User: The target is a META domain-containing protein from Leucobacter.

Target sequence: MSAVNGRVLGTWASDEPGRPTLVFDASGTVRGSDGCNRIVSKYEETDAGARIAPFVITAVACVGVDQWLAGVASVTLAGGKLTVANAAGVVIGELRRDA

Starting minibinder: EVLEKKIYVIRNVGPVKNEEERKTIADLMEELAIEIIEEIEEATGGPLDYPIYIKVDDNGNMIAYLKIYFKKKEEEQ

The predicted pose of the binder on its target:
Amino acid sequence: MSAVNGRVLGTWASDEPGRPTLVFDASGTVRGSDGCNRIVSKYEETDAGARIAPFVITAVACVGVDQWLAGVASVTLAGGKLTVANAAGVVIGELRRDA
Amino acid sequence: EVLEKKIYVIRNVGPVKNEEERKTIADLMEELAIEIIEEIEEATGGPLDYPIYIKVDDNGNMIAYLKIYFKKKEEEQ
């Protein structure tokens, strides 16, 4: 019997301007912000972390925030960090578990 | 009495591959629109009307327009 253990559950953030954040809940929904726009998606837990799709986002223009998290397609959990990759598999940033 | 309109745009990221995924995206767009409406209710006492329009283009991309109408009361001071 295969079971999803919820290793990605909870809040993950980066301590940079805009404080990009992802929150994974047990319903299979991930939500958050790229520091400027709000994000909602479904996710599927994988052995390494999670795949994130489909993905919706608001389209507000901001200055002074690097919106790299808007490119998220997957996350990999290692050492208490989430490594974030885009659809091409390129690492675009990382998040740490938020208390 | 002055009515103010604000428009929020919500879009999908990445290709939409089938009708099941399109329905999921529409549900997510509505969920995000509700979060925006709730934030505005906290700040302003609530919108009078908030129609949501979802369009699908020829490539299967989706976009939602959330048009919020409310009455600005504080400007009379």

The structures and binding outcomes here are all predictions, with no affinity measurements behind them.

The first trial is I10L+I25S+M29L+E35A. What happens?

Expert: The binder's Ile10, Ile25 and Met29 lie against target Val56, Ile25 also meets Pro54, and Glu35 forms salt bridges with target Arg31 and Arg38. Predicted affinity falls sharply, and no reliable pose emerges. Disturbing nonpolar and charged contacts together may be too much.

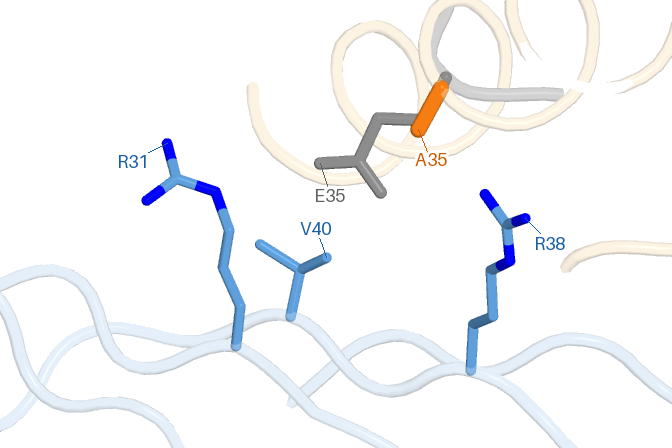
E35A beside target Arg31, Arg38 and Val40, with the old side chain gray, the new one orange and target residues blue. Each close-up shows one of several predicted models, with close polar atoms joined by dashes; the discussion ignores those that don't recur across predictions.

User: Back on the starting design, what about I10T+V13I+L28V+L32M?

Expert: Besides Ile10, this replaces Val13, which hydrogen-bonds backbone to backbone with target Phe55, and Leu28 and Leu32, helix residues covering target Val40, Val56 and their neighbors. The variant is a poorer predicted binder. It docks differently, and none of the new residues holds a steady contact. Side-chain shape probably matters even among nonpolar residues.

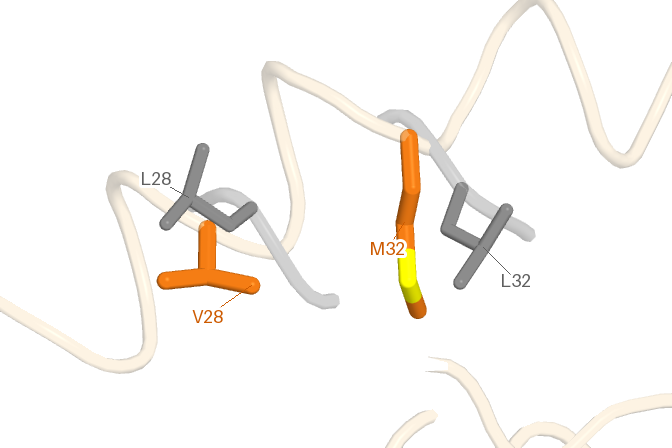
L32M and L28V, with the old binder laid onto the new pose and no target residue near enough to draw.

User: And M29L+E31D+E35D?

Expert: On the binder's helix, Met29 touches target Val56, Glu31 pairs with Arg31, and Glu35 with Arg31 and Arg38. Predicted affinity is essentially unchanged, so the starting design remains the current lead. Leu29 still meets Val56, Asp31 only grazes Arg31, and Asp35 keeps just the Arg31 bridge. The shorter acids' lost reach seems affordable.

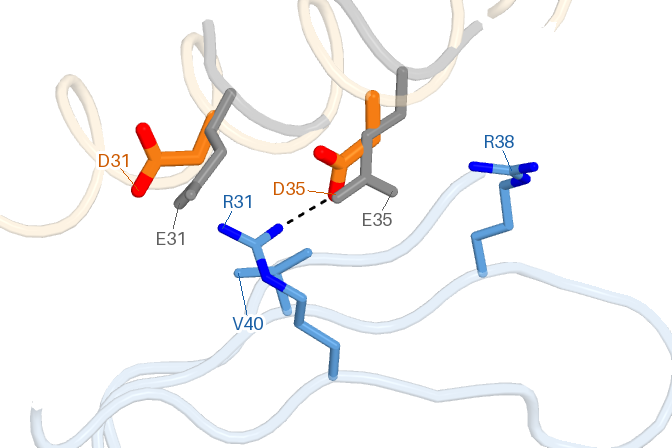
E35D and E31D near target Arg31, Arg38 and Val40.

User: How does V9P+E31M+E35D fare?

Expert: Along with those glutamates, it changes Val9, a binder strand residue that rests on target Ala59 and hydrogen-bonds to its backbone. The modelled interaction gets stronger, making this the current lead. Pro9 preserves the Ala59 contacts, Met31 settles against target Thr29 and Val40, and Asp35 pairs with Arg31. Proline may stiffen the strand and methionine adds nonpolar contact, but neither is tested alone.

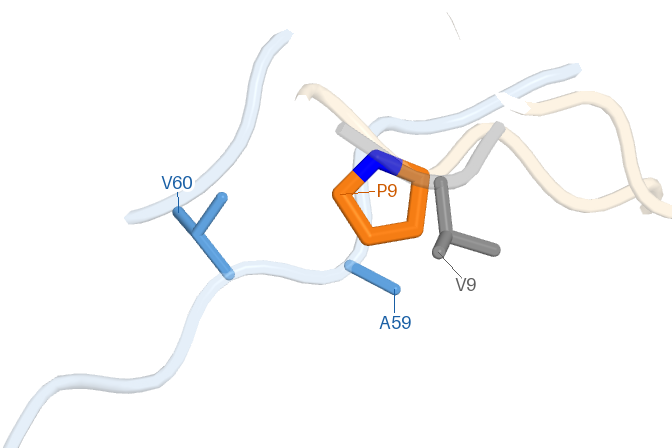
V9P next to target Ala59 and Val60.

User: Building on that, I10W+I25Y+I36Y?

Expert: Binder Ile10 and Ile25 contact target Val56, while Ile36, in the helix, brushes Arg38 and Thr58. The calculation strongly disfavors the variant and finds no dependable pose. The aromatic rings may crowd the interface or the binder's own core.

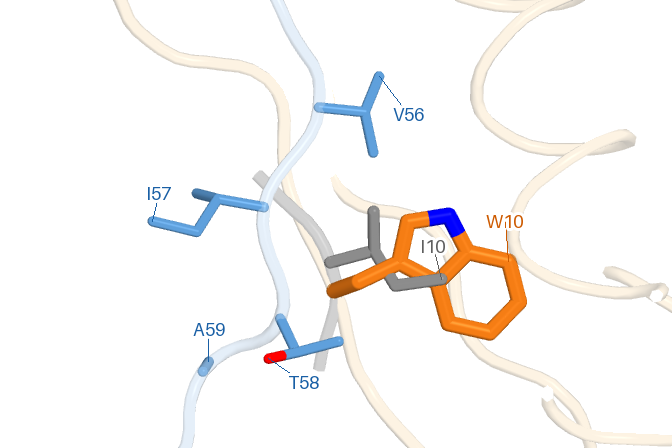
I10W with target Val56, Ile57, Thr58 and Ala59.

User: What about R11M+I25V+L28I?

Expert: Binder Arg11 pairs its backbone with target Ile57 and leans on Ala59. Ile25 meets Pro54 and Val56, and Leu28 spans Val40, Ser41 and Val56. By the model, this design is much less likely to bind, and its placement is uncertain. One possible cause is that isoleucine, branching nearer the backbone, fits position 28 poorly.

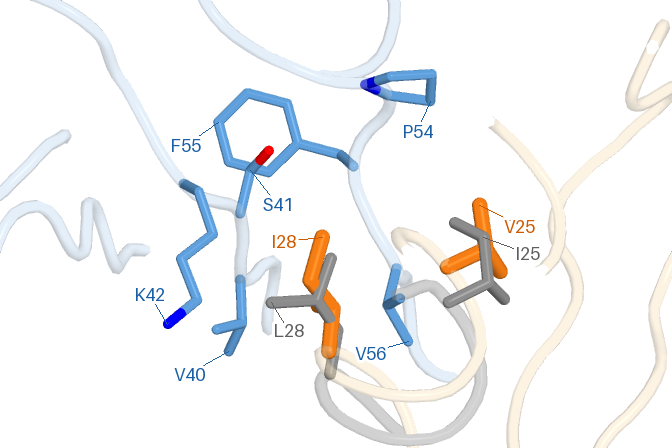
L28I and I25V facing target Val40, Ser41, Lys42, Pro54, Phe55 and Val56.

User: Next is I25A+D35L+E39D.

Expert: In the binder's helix, Ile25 covers target Pro54 and Val56, Asp35 pairs with Arg31, and Glu39 with Arg38. The modelled interaction holds about level, and the current lead stays. Ala25 hardly reaches Val56, Leu35 lies along Arg31, and Asp39 retains the Arg38 bridge. Binder Asn12 gains contact with Val56, while Pro9 and Arg11 stop nestling against Ala59. Neither bulk at 25 nor charge at 35 appears essential.

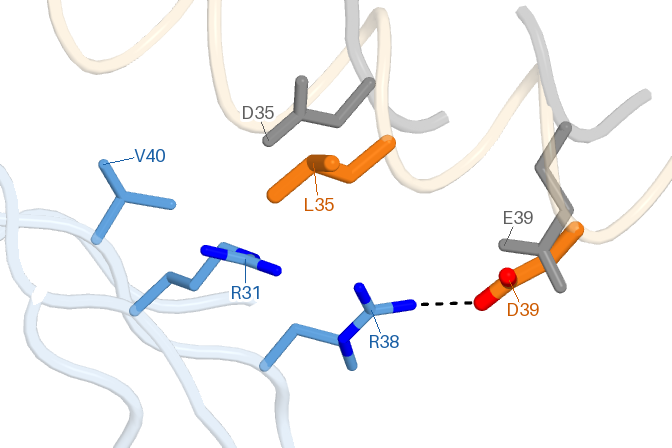
D35L and E39D near target Arg31, Arg38 and Val40.

User: What does V13M+G14K+P15F do?

Expert: These sit in a binder loop, where Val13 holds target Phe55, and Gly14 and Pro15 skim Pro54. Predicted affinity falls. Met13 keeps the backbone bond and adds Ile57, and Lys14 reaches Pro54, but Phe15 finds no steady partner and binder Arg11 leaves Ala59. The contacts don't clearly explain the drop, though losing proline could loosen the loop.

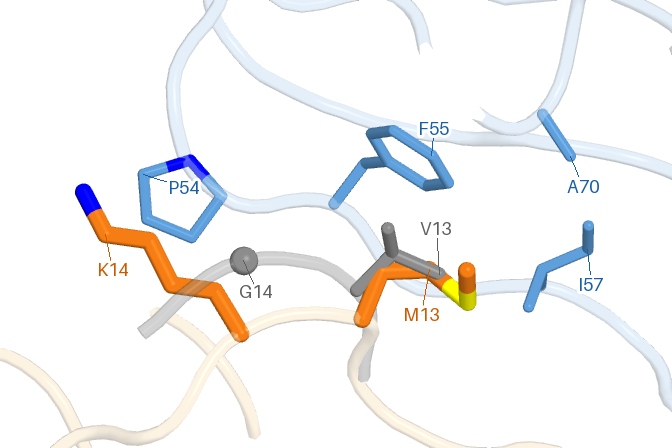
V13M and G14K with target Pro54, Phe55, Ile57 and Ala70.

User: And I10W+I25L+D35M?

Expert: The binder's isoleucines both touch target Val56, and Asp35 bridges to Arg31. The result is a far poorer predicted binder with no trustworthy pose. Since positions 25 and 35 have tolerated change, the bulky Trp10 is the likeliest cause.

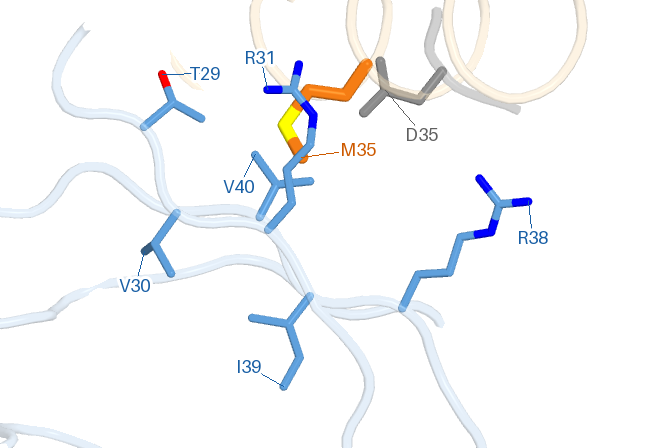
D35M, with the variant laid onto the earlier design's pose, near target Thr29, Arg31, Arg38 and Val40.

User: How about I10A+L32F+D35S?

Expert: Binder Ile10 meets target Val56 and Asp35 meets Arg31, while Leu32 sits among Arg38, Val40, Val56, Ile57 and Thr58. The modelled interaction gets much weaker, leaving the pose unresolved. Alanine may leave a gap, and phenylalanine may not fit a site that suits leucine.

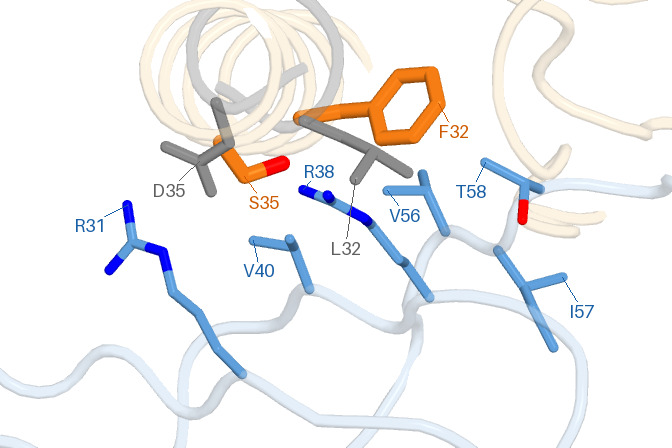
L32F and D35S, with the variant laid onto the earlier design's pose, by target Arg31, Arg38, Val40 and Val56 to Thr58.

User: Then I10V+R11V+L28V+L32W?

Expert: The binder's Ile10, Leu28 and Leu32 converge on target Val56, and Arg11 pairs with Ile57. Binding becomes far less likely, by the model, and no convincing pose appears. Shrinking positions 10 and 28 while enlarging 32 plausibly spoils the surface around Val56.

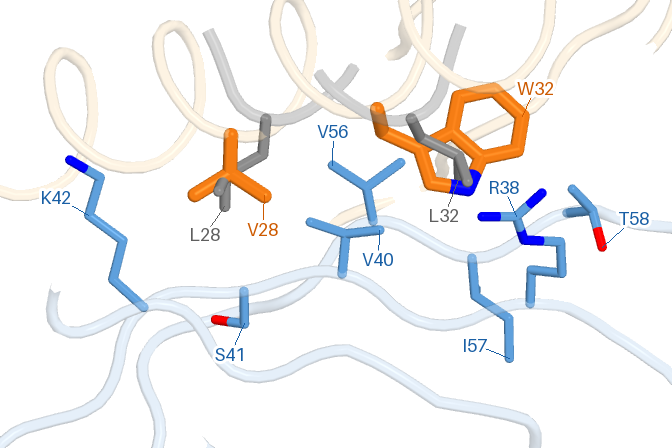
L32W and L28V against target Arg38, Val40 to Lys42 and Val56 to Thr58.

User: What of I10L+G14S+L32V+E39K?

Expert: Binder Ile10 and Leu32 share target Val56, Gly14 skims Pro54, and Glu39 pairs with Arg38. This combination is heavily disfavored by the calculation, which cannot place it reliably. Lys39 could repel Arg38, and the nonpolar swaps may disrupt the fit at Val56.

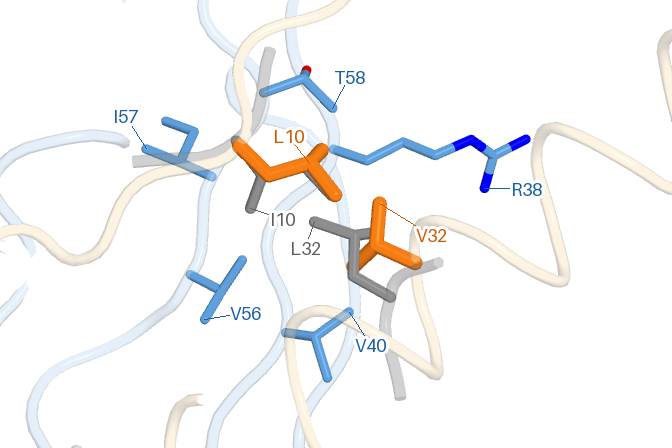
L32V and I10L near target Arg38, Val40 and Val56 to Thr58.

User: And I25V+M31S+E39D?

Expert: Binder Ile25 touches target Pro54 and Val56, Met31 covers Thr29 and Val40, and Glu39 pairs with Arg38. Predicted affinity hardly moves, so the current lead stands. Val25 keeps Pro54, Ser31 hydrogen-bonds to Arg31, and Asp39 keeps the bridge, though binder Arg11 leaves Ala59. A polar contact can apparently replace methionine's. Val25 being tolerated also points to R11M or L28I in the earlier trial containing it.

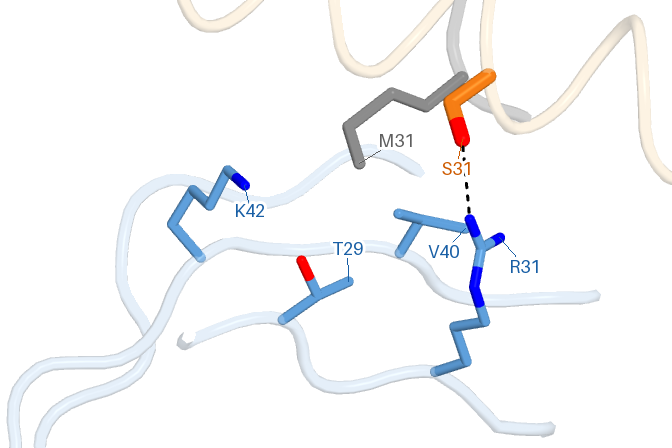
M31S among target Thr29, Arg31, Val40 and Lys42.

User: What happens with R11V+N12S+V13N+G14E?

Expert: Binder Arg11 and Val13 make backbone bonds to target Ile57 and Phe55. Asn12 grazes Phe55 and Val56, and Gly14 grazes Pro54. This is a better predicted binder and becomes the current lead. Val11 keeps the Ile57 bond, and Ser12 stays marginal. Asn13 adds another hydrogen bond to the Phe55 backbone and, like Glu14, rests against Pro54. Valine's preference for strands and the extra bond may both help, though their effects aren't separated.

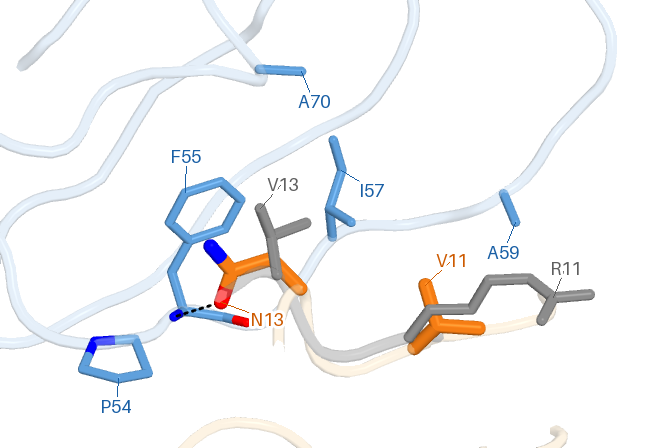
R11V and V13N along target Pro54, Phe55, Ile57, Ala59 and Ala70.

User: From there, P9Q+N13L+E14K+E39I?

Expert: Binder Pro9 holds target Ala59, Asn13 bonds to Phe55, Glu14 touches Pro54, and Glu39 pairs with Arg38. Predicted affinity drops steeply. Gln9 keeps only the backbone bond, and Lys14 still meets Pro54. Leu13 touches Phe55 and Ile57 without hydrogen bonds, and Ile39 has no steady contact. The lost polar links are a plausible cause.

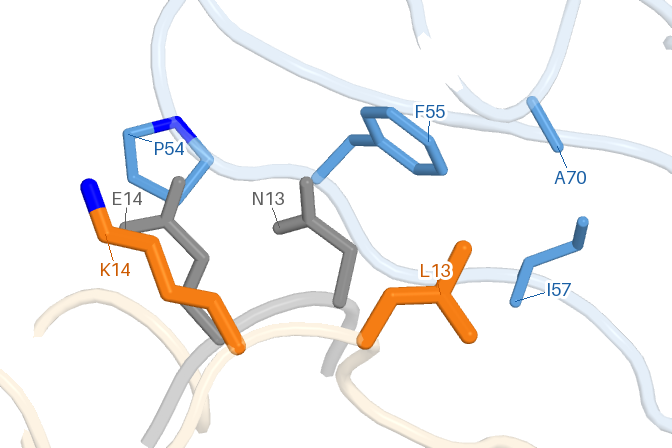
N13L and E14K with target Pro54, Phe55, Ile57 and Ala70.

User: And N13S+R22A+Y69L+K71R?

Expert: Binder Asn13 engages target Pro54 and Phe55, while Arg22, Tyr69 and Lys71 make no steady contact. The calculation rates the variant about even with the current lead, which stays. Ser13 preserves the hydrogen bonds to Phe55, suggesting that a small polar side chain suffices. The other new residues remain off the interface.

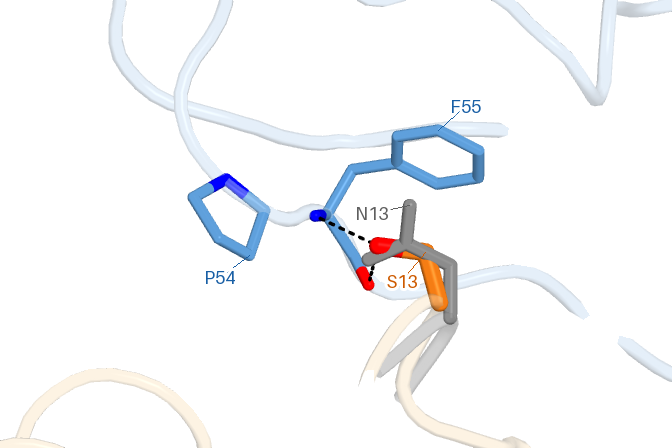
N13S beside target Pro54 and Phe55.

User: Which design is best overall?

Expert: The one carrying V9P+E31M+E35D and R11V+N12S+V13N+G14E. It is a far better predicted binder than the start, with a confidently modelled interface.

Final sequence: EVLEKKIYPIVSNEPVKNEEERKTIADLMEMLAIDIIEEIEEATGGPLDYPIYIKVDDNGNMIAYLKIYFKKKEEEQ

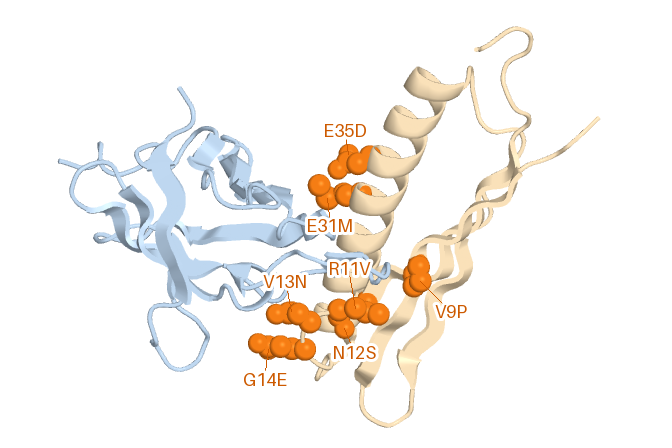
The whole final complex, with the target pale blue, the binder pale orange and side chains that differ from the start as orange spheres.

User: So what does this target want from a binder?

Expert: The predictions favor a strand and loop that pair binder positions 9, 11 and 13 with the backbone of target Ala59, Ile57 and Phe55. Proline suits 9, valine suits 11, and asparagine or serine at 13 adds a hydrogen bond, with Glu14 resting on Pro54.

They also favor keeping Ile10, Leu28 and Leu32 around target Val56. Every variant altering any of these is a poorer predicted binder, although none changes them singly. An acid at 39, either glutamate or aspartate, complements target Arg38. Positions 25, 29, 31 and 35 are more forgiving, with the best design using isoleucine, methionine, methionine and aspartate.

The predictions argue against aromatics at 10 or 32, even modest reshaping of the side chains at 10, 28 and 32, and giving up the Phe55 hydrogen bonds or the negative charge at 39.